Student: How does a binder cover a site where aromatic and aliphatic side chains lie beside a cluster of positive charges? The target is a bacterial type II toxin-antitoxin mRNA interferase toxin of the RelE/StbE family.

Target sequence: MIYSVKFTHQAEEDIVRLDKPIAQHVSNKIDWLSQSIEYITPFPFGDKYKGKYKLRVGDWRVIYSFEHTTQIITVYAVRHRSEVYKI

Starting minibinder: SEERRQYEEFKKDFERIEKKFDELLKNGAPIEDFKHLLINLRHLHDMTEDYAENGLSEGKEESRRLKKKARKLLRKMRKLIKKIEKAIRELQ

Folding the sequences together gives this model.
């Protein structure tokens, strides 16, 4: 099953700010996530991003949620690992 | 602690995958079930590796012990990855 992917305004801005090779890698990994989400155990964040999950892309983390009933993944932000582990 | 709780979740998830692999072998499951399990295990390995590298406080004894445990768990995951890969090759 392939989930549809939606991006918040913040996520779109985050991706536009990335160097193009990094943005392409992030895009490829999100595509992988949309195809794989049913087979993996998503890893929840702590308090700062409660109710969200993380996907590792090199030094970057994609912050997302998903809903099985609608089959939608929502990407909320793309942050450097140094910003993520400070919480 | 939250760090210890995270380690225990990784360990629990790995043990479920181990049990699932044994079940798939015992039941003669189709190749696609092994491929999906491998996708899950590789993702778990990636997240556990991230935890070991970036998710633990420096300078605390408990955090150092958890890092050592996580590295041991990662070695077990890599061994199981190879076993699942072998099972997939034999079914092709």
């Amino acid at each position: 099953m392939i989930y549809s992917v939606k991006f918040t305004h913040q996520a779109e801005e985050d991706i536009v700010r990335l160097d193009k090779p990094i943005a392409q890698h992030v895009s490829n990994k999100i595509d992988w996530l949309s195809q794989s989400i049913e087979y993996i155990t998503p890893f929840p964040f702590g308090d700062k991003y409660k109710g969200k999950y993380k996907l590792r892309v090199g030094d970057w983390r994609v912050i997302y949620s998903f809903e099985h009933t609608t089959q939608i993944i929502t990407v909320y932000a793309v942050r450097h690992r140094s910003e993520v582990y400070k919480i | 602690s939250e760090e210890r709780r995270q380690y225990e979740e990784f360990k629990k998830d790995f043990e479920r995958i181990e049990k699932k692999f044994d079940e798939l072998l015992k039941n003669g499951a189709p190749i696609e079930d092994f491929k999906h399990l491998l996708i899950n295990l590789r993702h778990l390995h990636d997240m556990t590796e991230d935890y070991a590298e970036n998710g633990l406080s420096e300078g605390k004894e408990e955090s150092r012990r958890l890092k050592k445990k996580a590295r041991k768990l990662l070695r077990k995951m890599r061994k199981l990855i190879k076993k699942i890969e072998k099972a997939i090759r034999e079914l092709q």

Tutor: It has to bury greasy surface while giving charged groups polar partners. All structures and binding effects here come from building and evaluating models, not from measurement. Each mutant is made from and compared with the template, the best design so far.

Student: Take I39V+D50M, in the binder's helix 2. Ile39 touches target Tyr39, while Asp50 forms salt bridges with target Lys54 and Arg61, lies against Arg56 and hydrogen-bonds to Tyr85.

Tutor: Predicted affinity decreases sharply, and no reliable complex emerges. Methionine cannot replace the carboxylate's charge pairing, a likely cause, though Val39 may contribute.

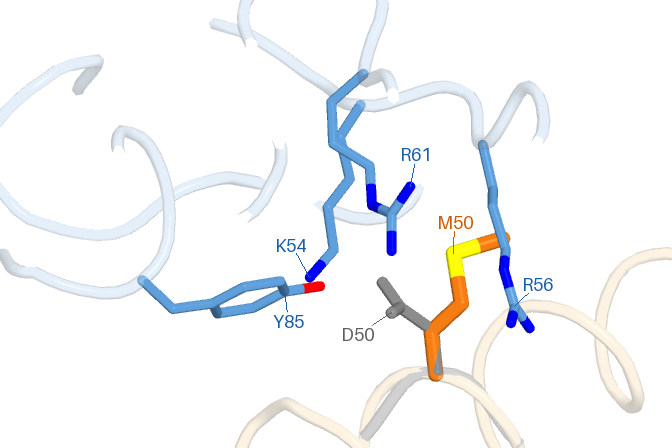
D50M overlaid on the earlier pose, with the old side chain gray, the new one orange, and target Lys54, Arg56, Arg61 and Tyr85 blue. Here and below, any dashes link polar atoms that lie close in one sampled model; only those that persist from model to model count as bonds in the text.

Student: What about D46E+E49R+N54G? Asp46 and Glu49 pair with target Arg56, and Asn54 hydrogen-bonds to target Arg81 and touches Tyr85.

Tutor: There is a large decrease in predicted affinity, with no dependable pose. Arg49 may repel target Arg56, and glycine has no amide side chain to offer, but the effects are not separated.

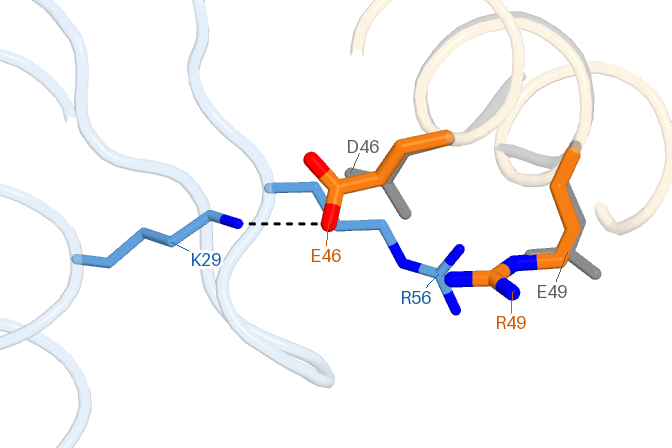
D46E+E49R with target Lys29 and Arg56.

Student: And D46E+M47A? Asp46 pairs with target Arg56, and Met47 rests on target Phe43 and Lys54.

Tutor: Predicted affinity decreases. Glu46 pairs with target Lys29 instead, and Ala47 reaches only Phe43. Either the redirected acid or the lost packing could be responsible.

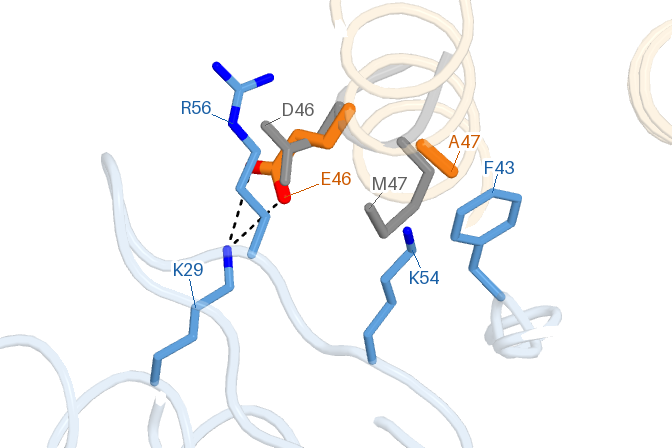
D46E+M47A among target Lys29, Phe43, Lys54 and Arg56.

Student: In helix 1, Asp13 just grazes target Thr41. What does D13E do?

Tutor: Predicted affinity increases greatly, and this becomes the template. Glu13 hydrogen-bonds to target Thr41 and packs against it and Phe43. The extra methylene apparently brings the same carboxylate within reach.

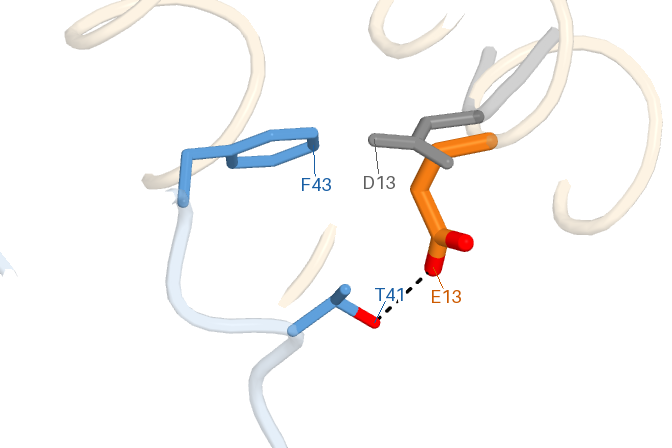
D13E beside target Thr41 and Phe43.

Student: How does E2Q+H36Y+H43N fare? Glu2 in helix 1 brushes target Gly46. In helix 2, His36 meets target Tyr39, and His43 meets target Trp32 and Ile40.

Tutor: It decreases predicted affinity. Gln2 makes no lasting contact, while Tyr36 and Asn43 keep the old partners, so the contacts leave the cause unclear.

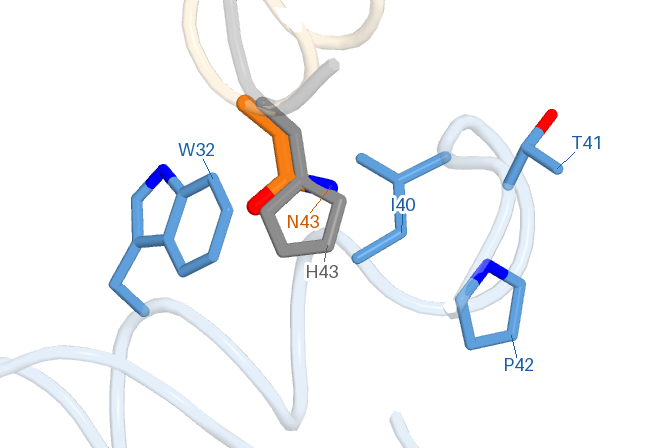
H43N near target Trp32, Ile40, Thr41 and Pro42.

Student: Consider E9Y+H36Y+D50M. Glu9 in helix 1 skims target Phe43, His36 touches target Tyr39, and Asp50 bridges target Lys54 and Arg61.

Tutor: Predicted affinity decreases steeply, and the binder cannot be placed with confidence. Losing Asp50 is again my suspect, though it is not isolated here.

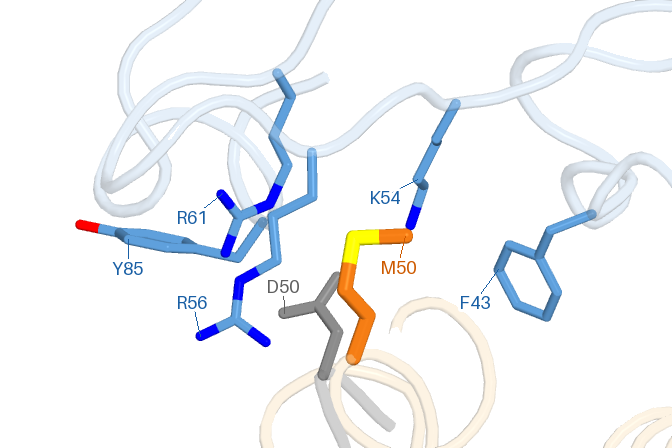
D50M with target Phe43, Lys54, Arg56, Arg61 and Tyr85.

Student: What if D50Y alone replaces that bridging aspartate?

Tutor: The decrease in predicted affinity is large. Tyr50 lies against target Arg56 and Arg61, but the position's salt bridges and its bond to Tyr85 vanish. Binder Asp46, Met47 and Glu49 lose contacts too, suggesting that the small acid helps seat its neighbours.

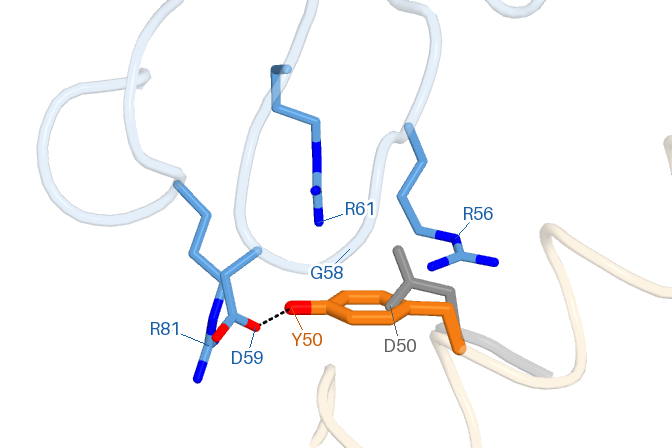
D50Y near target Arg56, Arg61 and Arg81, with the old binder overlaid on the new pose.

Student: And L44A+M47Q, in helix 2? Both old residues touch target Phe43, and Met47 also meets target Lys54.

Tutor: Predicted affinity increases, and both mutations join the template. Both positions still touch Phe43, and Gln47 hydrogen-bonds to the side chain and backbone of target Lys54, although binder Asn40 leaves target Tyr39. An amide plausibly suits this border between ring and charge, but Ala44 may share the credit.

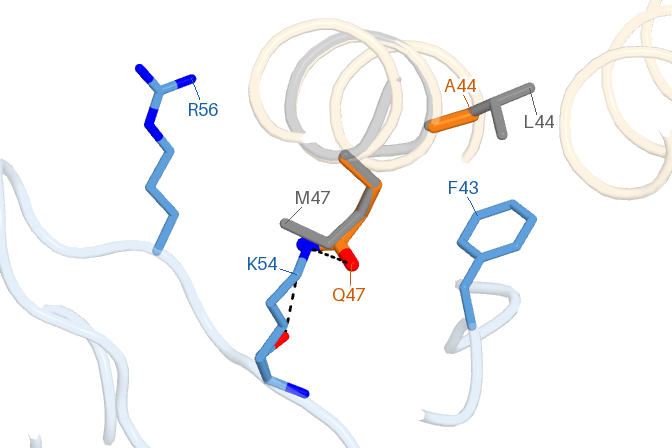
L44A+M47Q beside target Phe43, Lys54 and Arg56.

Student: K60T+R75K changes a binder loop and helix 3, at positions without steady target contact. What happens?

Tutor: Predicted affinity is essentially unchanged, so the template stays. Neither new residue engages the target.

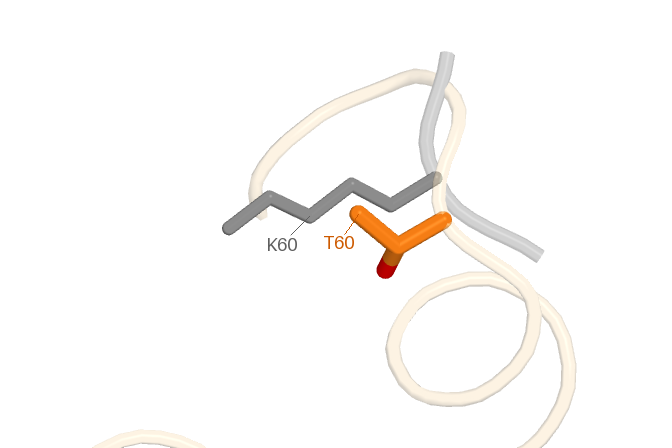
K60T, with no target residue close enough to draw.

Student: What of I39F+E49K+E53A? Ile39 rests on target Tyr39, and both glutamates pair with target Arg56.

Tutor: Predicted affinity decreases greatly, leaving no trustworthy pose. Removing acids and adding lysine probably spoils the charge match, and the larger Phe39 might also crowd the target.

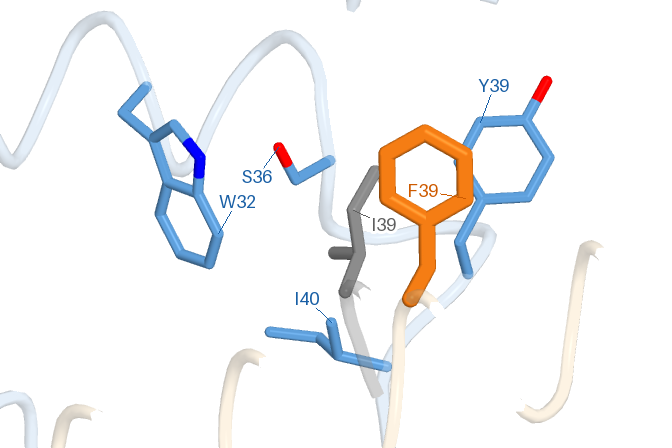
I39F near target Trp32, Ser36, Tyr39 and Ile40.

Student: And N40W+D50Y? Asn40 touches target Ile40 and hydrogen-bonds to Thr41's backbone, while Asp50 sits in the basic cluster.

Tutor: A steep decrease in predicted affinity follows, with no convincing complex. D50Y is already damaging alone, so this says little about tryptophan.

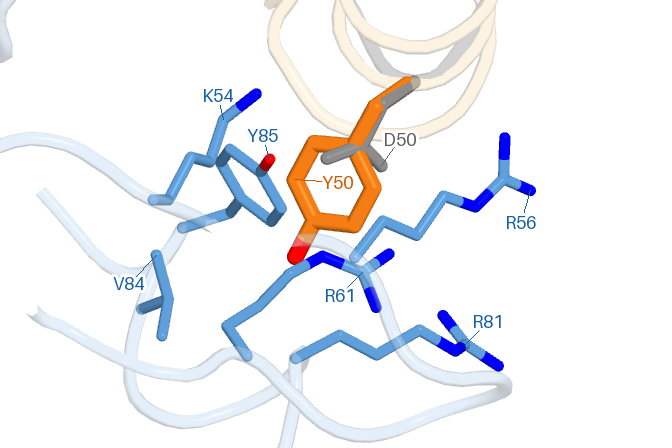
D50Y overlaid on the earlier pose, near target Lys54, Arg56, Arg61 and Tyr85.

Student: How about H36F+Q47Y? In this template His36 hydrogen-bonds to target Tyr39, and Gln47 to target Lys54.

Tutor: Predicted affinity decreases sharply, and the binder's placement is uncertain. Phenylalanine cannot make histidine's hydrogen bond, and tyrosine may be too bulky to mimic glutamine. Either could matter.

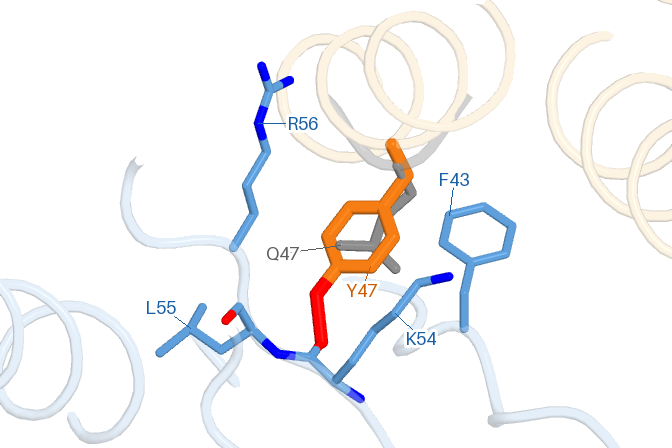
Q47Y with target Phe43, Lys54, Leu55 and Arg56.

Student: Take E13Q+H36K+D50E. Glu13 bonds to target Thr41, His36 to target Tyr39, and Asp50 to target Lys54, Arg61 and Tyr85.

Tutor: Together they greatly decrease predicted affinity. The binder shifts, Gln13 bonds to Thr41's backbone, and Lys36 merely touches Tyr39. Glu50 trades the salt bridges for a bond to target Gly58's backbone, and binder Asp46 loses target Arg56. New bonds elsewhere evidently do not compensate. Length may matter at position 50 as well as charge, though the other mutations cloud this.

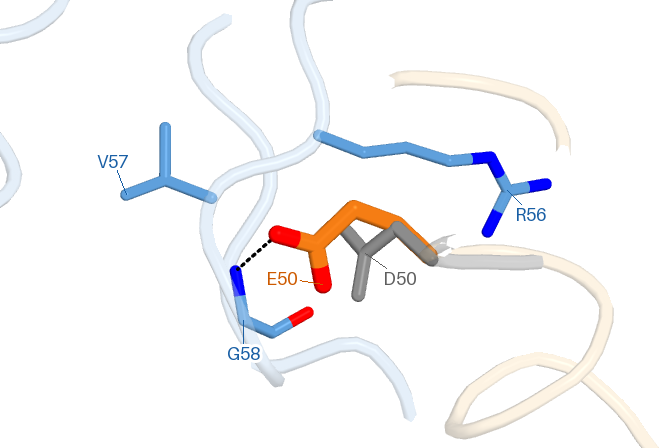
D50E near target Arg56, Val57 and Gly58, with the old binder overlaid on the new pose.

Student: What about E13M+H36R, replacing those same partners of target Thr41 and Tyr39?

Tutor: Predicted affinity decreases by a wide margin. Both new residues keep the packing but lack the hydrogen bonds. Binder Ala44 also loses target Phe43, and Gln47 its backbone bond. Packing alone seems insufficient.

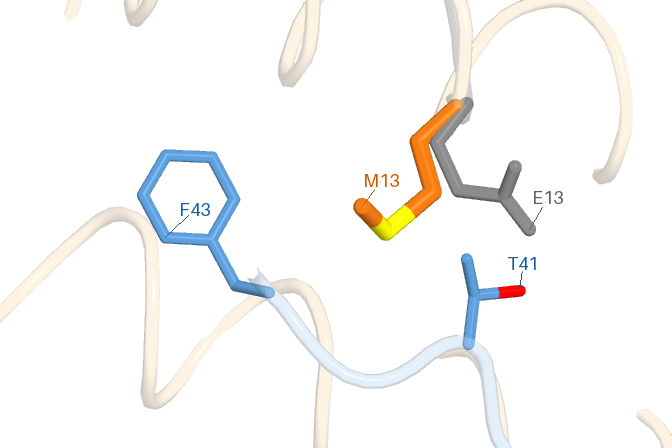
E13M beside target Thr41 and Phe43.

Student: And H43L by itself? His43 currently lies against target Ile40.

Tutor: Predicted affinity decreases strongly. Leu43 still touches Ile40, but binder Ile39 loses target Tyr39, and Gln47 loses its bond to target Lys54's side chain. Histidine's flat shape or polarity may help position the helix.

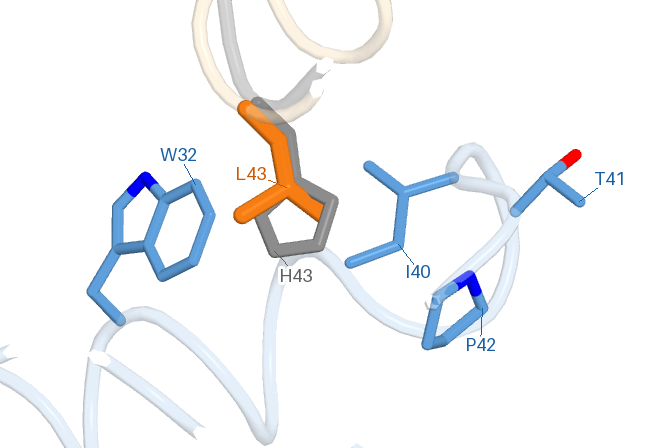
H43L near target Trp32, Ile40, Thr41 and Pro42.

Student: L56G+S57P+R71L alters the binder's loop and helix 3, where none of the old residues holds a target contact. What follows?

Tutor: Predicted affinity increases, making this the template. The new residues have no steady target contact either, but binder Glu2 gains a hydrogen bond to target Gly46's backbone. Glycine and proline might reshape the loop, though the contacts do not establish a cause.

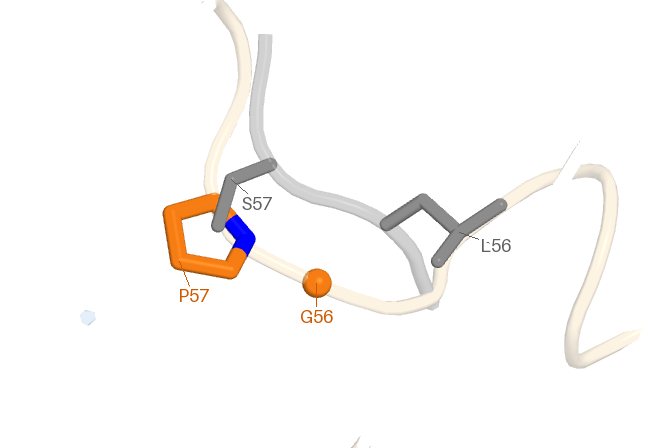
L56G+S57P, with no target residue close enough to draw.

Student: What does F10L+D46W do? Phe10 in helix 1 rests on target Phe43, and Asp46 pairs with target Arg56.

Tutor: It sharply decreases predicted affinity. Leu10 keeps Phe43, while Trp46 lies along target Lys54, Leu55 and Arg56 without a salt bridge. The pose moves, and binder Glu2, Ala44 and Gln47 lose contacts. Added bulk may displace the helix, though Leu10 could contribute.

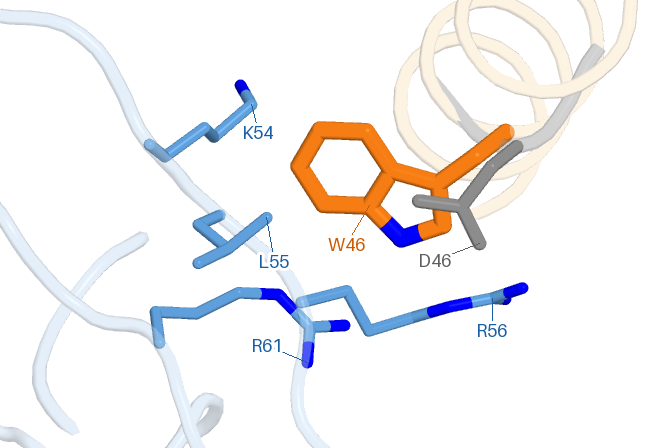
D46W with target Lys54, Leu55, Arg56 and Arg61.

Student: Which design comes out best?

Tutor: The one carrying D13E+L44A+M47Q+L56G+S57P+R71L, with a confidently modelled interface and predicted affinity far above the start.

Its sequence: SEERRQYEEFKKEFERIEKKFDELLKNGAPIEDFKHLLINLRHAHDQTEDYAENGGPEGKEESRRLKKKALKLLRKMRKLIKKIEKAIRELQ

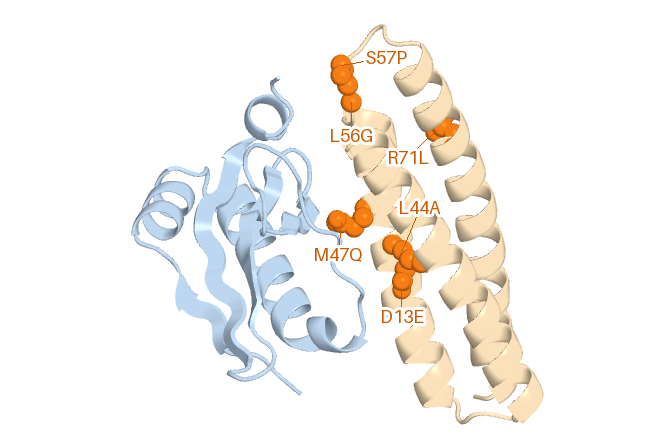
The final complex, with the target pale blue, the binder pale orange, and side chains that differ from the start as orange spheres.

Student: So what does this target want from a binder?

Tutor: The predictions favor acids along helix 2 facing the basic cluster: a short Asp50 for target Lys54, Arg61 and Tyr85, and Asp46, Glu49 and Glu53 around target Arg56. They also favor polar side chains with enough reach to hydrogen-bond, namely Glu13 and Asn40 to target Thr41, Gln47 to target Lys54, and Asn54 to target Arg81. On the greasy side, binder Phe10 and Ala44 cover target Phe43, His36 and Ile39 cover target Tyr39, and His43 covers target Trp32 and Ile40.

They disfavor tyrosine at binder position 50 and leucine at 43. Less certainly, since those mutations come in combinations, they disfavor positive charge at 49 and hydrophobic replacements for the polar contacts at 13, 46 and 47.